Scientist: The target is a DUF3791 domain-containing protein from Eubacteriales, possibly a single domain of it: MEANKILLQSLYKKIILEFSIRTGKDLEESMNYFYTSQIYELISEGVSDLHCRGAKYLAEELMLEEGFIEHKGFLK

The starting nanobody, numbered sequentially along its chain, is: QVQLQESGGGLVQAGGSLRLSCAASGSSFPIFGMGWYRQAPGKQREFVAISLPLMALYAGSVKGRFTISRDNAKNTVYLQMNSLEPEDTAVYYCNVKAGRTKYWGQGTQVTVSA

Co-folded model of the target and the binder:
């Protein structure tokens, strides 16, 4: 469990960085968006195997959550 | 604020099916996640399923038996529950995130008899 926290922190860093790059928000703002998001809550609670998804994919979900990009419809 | 209208619960025999619905109204923010949690007597509330823009997620105990879907035009999420087991007996709560706020439905009872 404690070892998994190190891997999760690496994933969080990658999500935040990808979000910052794509949206132009600085890292502090990007951290605020991520740590207050539903995506973070789901990952941290271990919902499904969400932590095994790619950081780019999860950053896109965060961007959709915060309204920085638009999705024409929901997948599946 | 956001109002949630849940429906579709009831009593069903083991092996049966039910379809839950939850319609969201009154949001001035885009709706991101729409999903379901459940709580059996004497137990903590547990995650069941959620529909996100790019994916649907399921608790391991329901994967393959339950299917979540949504109708964005109606802001309505559905939970198709197949192959129901007595262990699925619980109050099912709709959960919706609009903006930064999560909203909860009143709950709908699902009872699965052996």
């Amino acid at each position: 469990m404690e070892a998994n926290k190190i891997l999760l922190q690496s994933l969080y860093k990658k999500i935040i960085l990808e979000f910052s790059i794509r949206t132009g928000k600085d890292l502090e703002e990007s951290m605020n968006y991520f740590y207050t998001s539903q995506i973070y809550e789901l990952i941290s609670e271990g919902v499904s195997d969400l932590h095994c998804r790619g950081a780019k994919y999860l950053a896109e979900e965060l961007m959709l959550e915060e309204g920085f990009i638009e999705h024409k419809g929901f997948l599946k | 604020q956001v109002q949630l209208q849940e429906s579709g619960g009831g009593l069903v025999q083991a092996g049966g099916s039910l379809r839950l619905s939850c319609a969201a109204s009154g949001s001035s923010f885009p709706i991101f996640g729409m999903g379901w949690y459940r709580q059996a007597p004497g137990k903590q509330r547990e995650f069941v399923a959620i529909s996100l823009p790019l994916m649907a997620l399921y608790a391991g105990s329901v994967k393959g038996r339950f299917t979540i879907s949504r109708d964005n035009a109606k802001n309505t999420v559905y939970l198709q529950m197949n192959s129901l087991e007595p262990e699925d007996t619980a109050v099912y709560y709709c959960n919706v995130k609009a903006g930064r706020t999560k909203y909860w439905g009143q709950g709908t009872q699902v009872t699965v008899s052996a």

All structures and binding effects here come from predictions, not laboratory measurements.

If the G33N/L52I mutant were made, would it lose grip on the target?

Colleague: No, its predicted grip stays about the same, so the starting design remains the current lead. Originally, Gly33 in CDR1 grazes target Gln38, and Leu52 in CDR2 rests against target Leu42. The mutant's placement is too uncertain to say what either replacement touches.

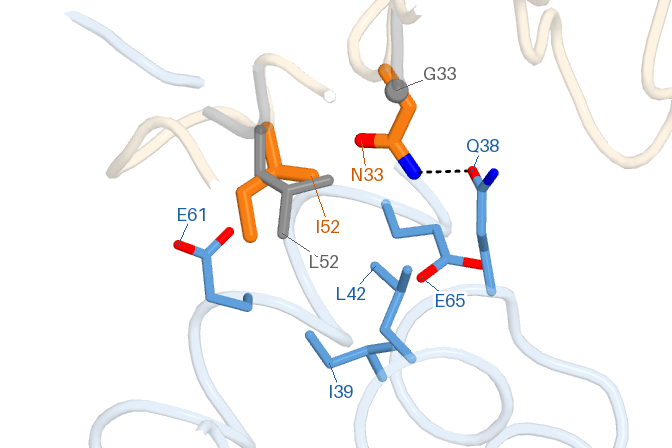
G33N/L52I near target Gln38 and Leu42, with old side chains gray, new ones orange and target residues blue. The close-ups each come from a single predicted structure, whose polar contacts are dashed; a bond that most other predictions lack is treated as absent in the text.

Scientist: Does F32Y/P53E gain or lose affinity compared with the current lead?

Colleague: Neither; predicted affinity is conserved, and the edits are dropped. In CDR1, Tyr32 gives up phenylalanine's contact with target Ile39 but hydrogen-bonds to target Glu61. In CDR2, Glu53 loses proline's contact with target Phe74 and makes a backbone hydrogen bond to target His71. Gains and losses may cancel.

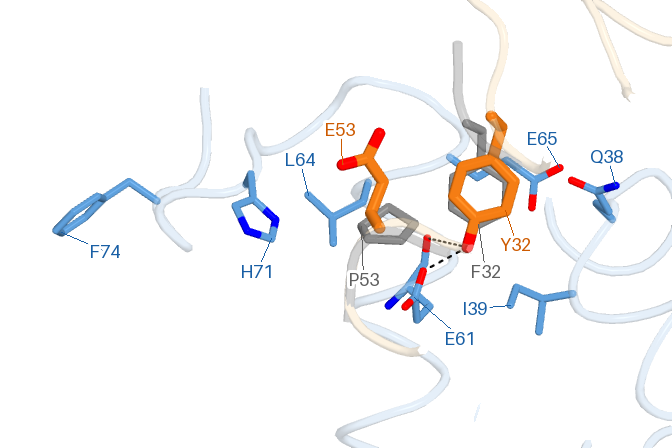
F32Y/P53E with target Ile39, Glu61, His71 and Phe74.

Scientist: Is F32K/K102N a favourable change for binding?

Colleague: It is predicted to be neutral, so the current lead stands. It removes the Phe32 ring from target Gln38, Ile39, Leu64 and Glu65, along with the salt bridge from CDR3's Lys102 to target Glu41. No reliable binding arrangement emerges to explain why that costs nothing.

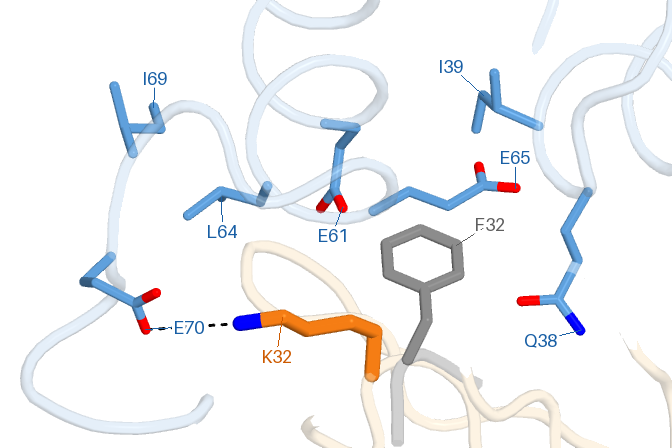
F32K with target Gln38, Ile39, Leu64 and Glu65.

Scientist: Is the F32Y/A56E version a better binder than the current lead?

Colleague: Yes, it's the better predicted binder and becomes the current lead. Tyr32 stays against target Leu64 and Glu65, and its hydroxyl allows a hydrogen bond to target Glu61. Position 56 in CDR2 makes no lasting contact before or after. Tyrosine is the visible explanation, but it brought no gain alongside P53E, so Glu56 may contribute.

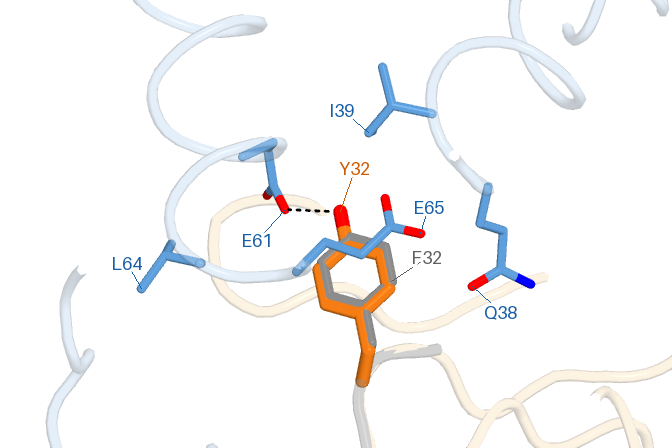
F32Y with target Glu61, Leu64 and Glu65.

Scientist: Is I31F/N95D an upgrade?

Colleague: No, it's a sideways move in the predictions and isn't kept. Position 31 in CDR1 only brushes target Phe74, with or without a ring. Asp95 in CDR3 turns a glancing contact with target Gln38 into a hydrogen bond, but an added bond need not improve on the water it displaces.

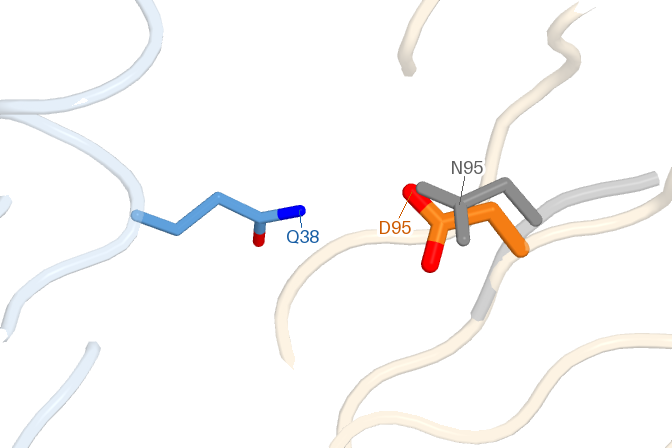
N95D with target Gln38.

Scientist: Would you call P30R/K102Y a stronger or weaker binder?

Colleague: Stronger, by prediction, and it becomes the current lead. Pro30 in CDR1 has no steady partner, whereas Arg30 hydrogen-bonds to the backbone of target Leu64 and Glu65 and touches Gly67. This is the end of a helix, where exposed carbonyls suit a positive donor. Tyr102 replaces lysine's salt bridge to target Glu41 with a hydrogen bond and lies against target Gln38. Either edit could be responsible.

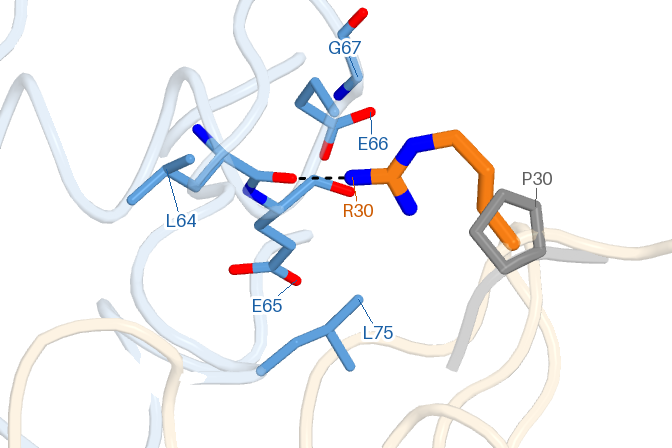
P30R with target Leu64, Glu65 and Gly67.

Scientist: Would F29E/G33S loosen the grip?

Colleague: No, the modelled grip tightens, making this the current lead. Ser33 hydrogen-bonds to target Gln38, which glycine only skimmed, while position 29 in CDR1 stays out of steady contact. A small hydroxyl may fit well here, although Tyr102 loses its bond to target Glu41 and the two edits cannot be separated.

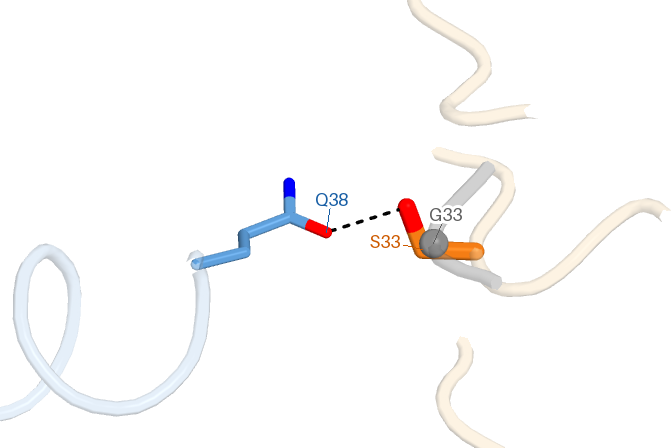
G33S with target Gln38.

Scientist: Does L52N/P53Y gain or lose affinity?

Colleague: It loses a great deal of predicted affinity and is discarded. In the current lead, Leu52 leans on target Glu61, and Pro53 sits among target Leu64, His71 and Phe74. Lost nonpolar surface or excess bulk could hurt, but the mutant cannot be placed reliably enough to tell.

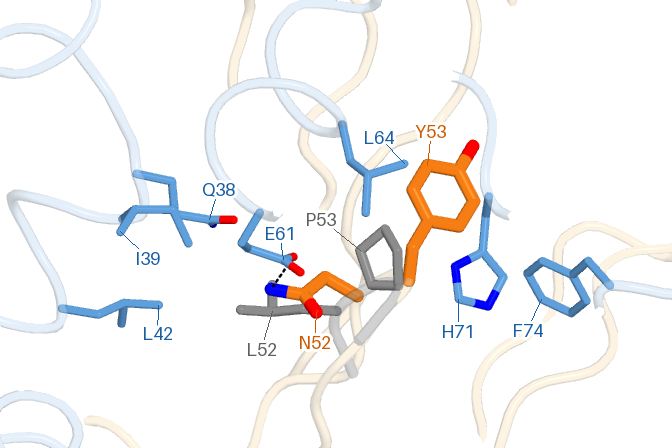
L52N/P53Y with target Glu61, Leu64, His71 and Phe74.

Scientist: Is L57I/K97P favourable?

Colleague: No, it is predicted to be very unfavourable, and the current lead stays. In CDR2, Ile57 keeps leucine's contact with target Leu50 but loses target Val47. In CDR3, Pro97 gives up lysine's salt bridge to target Glu65 and hardly reaches target Gln38. Losing that charge pair is a plausible cause, and proline may also distort the loop.

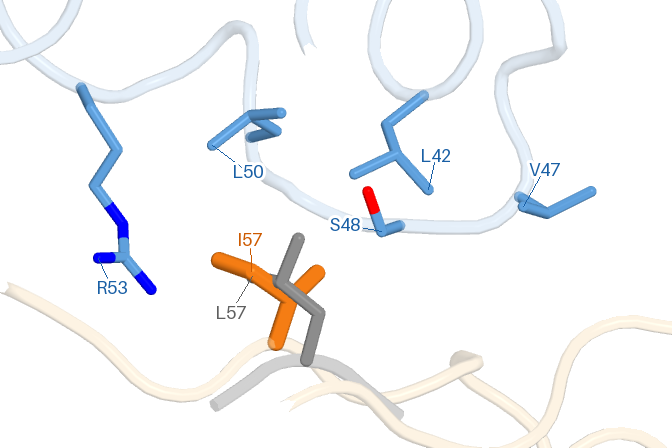
L57I with target Val47 and Leu50.

Scientist: Is L52A/Y58V a better binder?

Colleague: No, it's a poorer one in the predictions and is set aside. Ala52 only grazes target Glu61, where leucine made firm contact. Val58 in CDR2 gains a backbone hydrogen bond to target Ser48, which tyrosine merely brushed, but that apparently doesn't compensate for the smaller side chains.

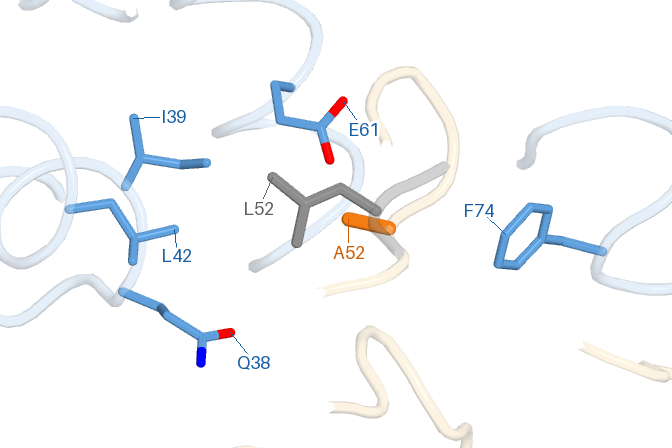
L52A with target Leu42, Glu61 and Phe74.

Scientist: Is R30K/Y32K an upgrade?

Colleague: No, it's a large predicted downgrade, so neither edit stays. Lys30 abandons the backbone of target Leu64 and Glu65 for a salt bridge to target Glu70. Lys32 bonds to the target's Glu65 backbone but loses tyrosine's ring contacts and its bond to target Glu61. Positive charge alone seems insufficient, even on this acidic surface.

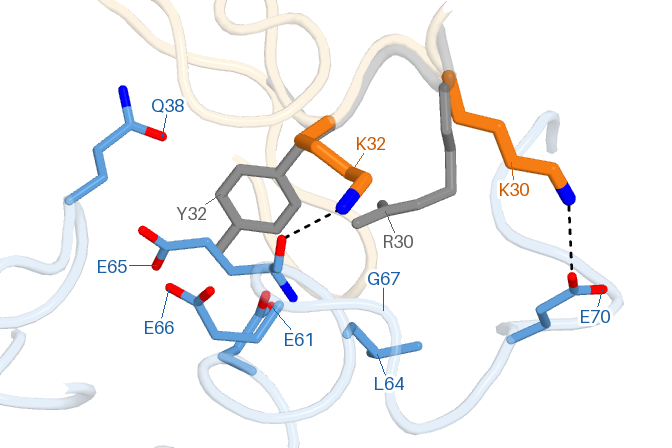
R30K/Y32K with target Glu61, Leu64, Glu65 and Glu70.

Scientist: Would R30P/Y32F be stronger or weaker?

Colleague: Weaker, as modelled, so the current lead holds. Both positions revert to their starting residues. Pro30 loses the bonds to the target backbone, and Phe32 nestles against target Gln38, Ile39, Leu64 and Glu65 but cannot hydrogen-bond to Glu61. That supports the value of Arg30 and Tyr32 as a pair.

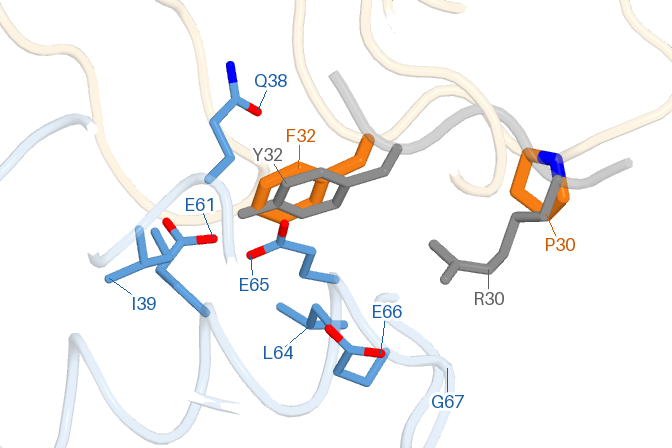
R30P/Y32F with target Ile39, Glu61, Leu64 and Glu65.

Scientist: Would L52T/L57I lose grip on the target?

Colleague: Yes, its predicted grip loosens, and it isn't carried forward. Thr52 keeps touching target Glu61 and adds a hydrogen bond to it, while Ile57 again loses target Val47. The binder's Pro53 and Arg70 also come away from target Phe74, so the new bond may come at the expense of the surrounding fit.

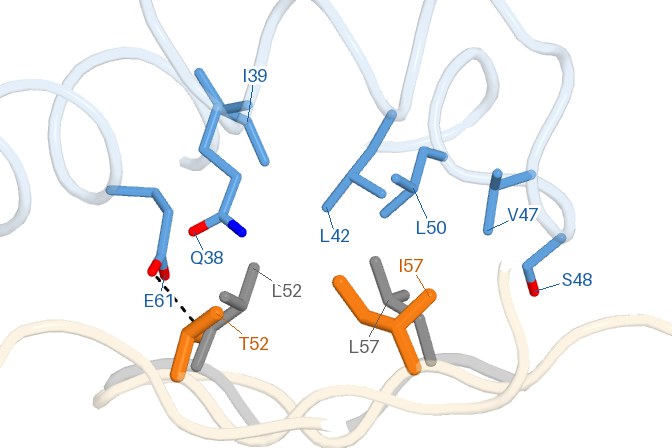
L52T/L57I with target Val47, Leu50 and Glu61.

Scientist: Does Y32N/I50N gain or lose affinity?

Colleague: It loses predicted affinity heavily and is dropped. It removes tyrosine's hold on target Glu61, Leu64 and Glu65, and the contact between CDR2's Ile50 and target Leu42. Small polar asparagines probably cover those surfaces poorly, though the mutant's position is too uncertain to confirm that.

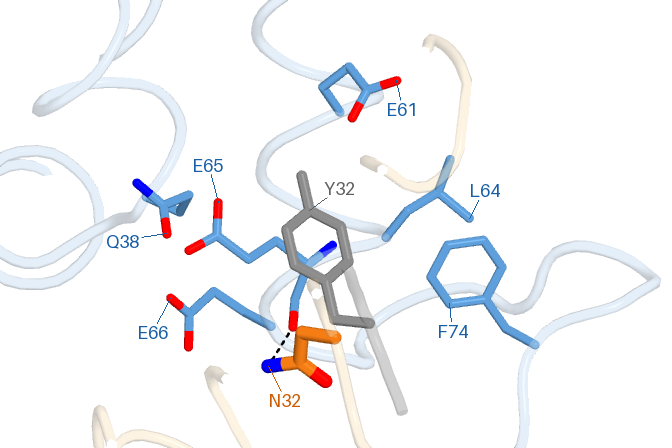
Y32N with target Glu61, Leu64 and Glu65.

Scientist: Is P53I/L57V favourable?

Colleague: Yes, it is predicted to be favourable and becomes the current lead. Ile53 retains the contacts with target Leu64, His71 and Phe74 and adds a backbone hydrogen bond to target Glu61, plausibly using the amide hydrogen that proline lacks. Val57 keeps target Leu50 but loses Val47, so that contact appears dispensable. Nearby, the binder's Leu52 regains target Leu42, and its Glu56 makes a backbone bond to target Arg53. The loop may seat better as a whole.

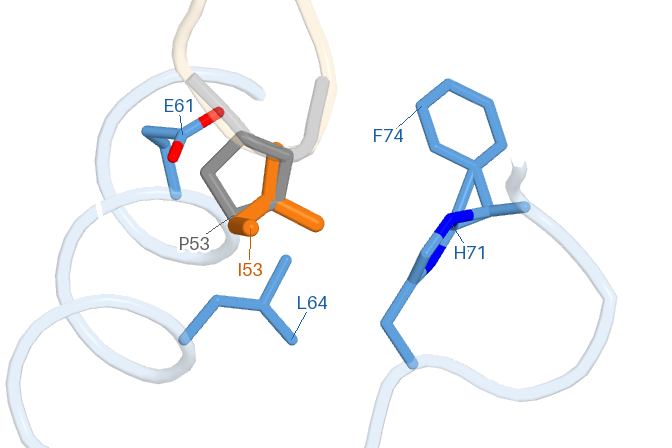
P53I with target Glu61, Leu64, His71 and Phe74.

Scientist: Is R30I/E56D a better binder?

Colleague: No, it's predicted to be poorer, so the current lead is unchanged. Asp56 preserves the backbone bond to target Arg53. Ile30 cannot make arginine's bonds to the backbone of target Leu64 and Glu65 and only skims target Phe74, making it the likelier cause.

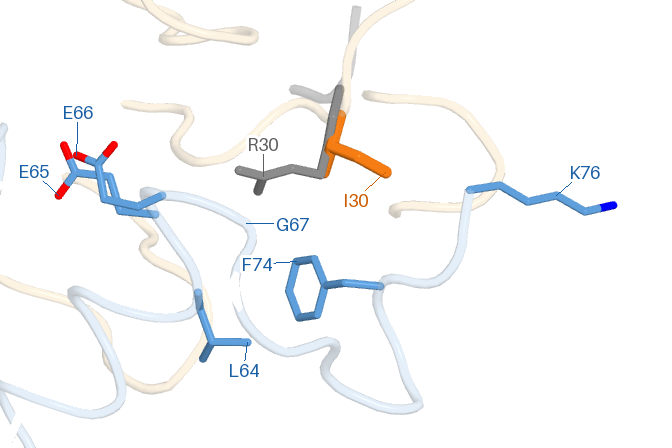
R30I with target Leu64, Glu65 and Phe74.

Scientist: Is R30T/Y32R an upgrade?

Colleague: No, it's a steep predicted downgrade and isn't kept. Thr30 makes no steady contact. Arg32 takes over a bond to the target's Leu64 backbone but gives up tyrosine's ring contacts and its bond to target Glu61. Moving the arginine along the loop seems a poor substitute for having both residues.

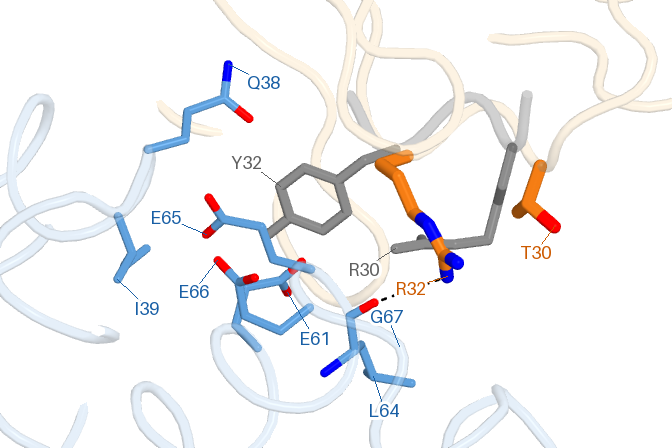
R30T/Y32R with target Glu61, Leu64 and Glu65.

Scientist: Which design is best overall?

Colleague: The one carrying F29E/P30R/F32Y/G33S/P53I/A56E/L57V/K102Y. It is predicted to bind far better than the start, with a confidently modelled interface: QVQLQESGGGLVQAGGSLRLSCAASGSSERIYSMGWYRQAPGKQREFVAISLILMEVYAGSVKGRFTISRDNAKNTVYLQMNSLEPEDTAVYYCNVKAGRTYYWGQGTQVTVSA

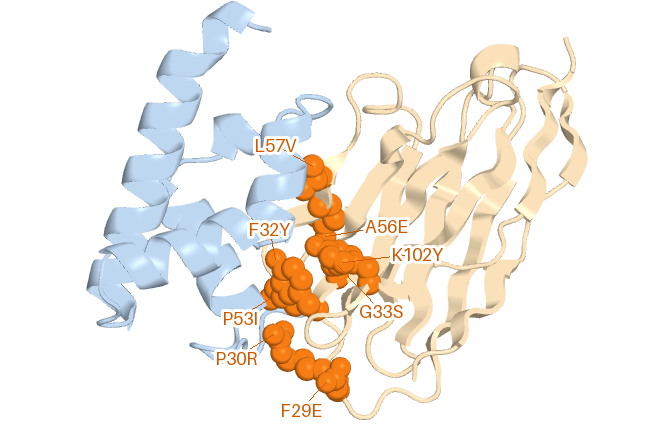
The final complex, with the target pale blue, the binder pale orange and changed side chains as orange spheres.

Scientist: What does this target want from a binder?

Colleague: The predictions favour a close fit around the target helix bearing Glu61, Leu64 and Glu65. In CDR1, that means Arg30 reaching the backbone at the helix end, Tyr32 combining a ring with a hydrogen bond to target Glu61, and a small Ser33 bonding to target Gln38.

In CDR2, they favour nonpolar side chains: Leu52 against target Leu42 and Glu61, Ile53 against target Leu64, His71 and Phe74, and Val57 against target Leu50. The unedited Leu54 and Met55 cover target Tyr57 and Glu61. In CDR3, Lys97 and Arg100 pair with target Glu65 and Glu66, while Tyr102 meets target Gln38 and Glu41.

The predictions argue against replacing Arg30 or Tyr32, even with positive residues, against small or polar residues at binder position 52, and against proline at 97. Because edits came in pairs, each single-position preference is an inference. Overall, extra hydrogen bonds seem most useful when the close contacts around them survive.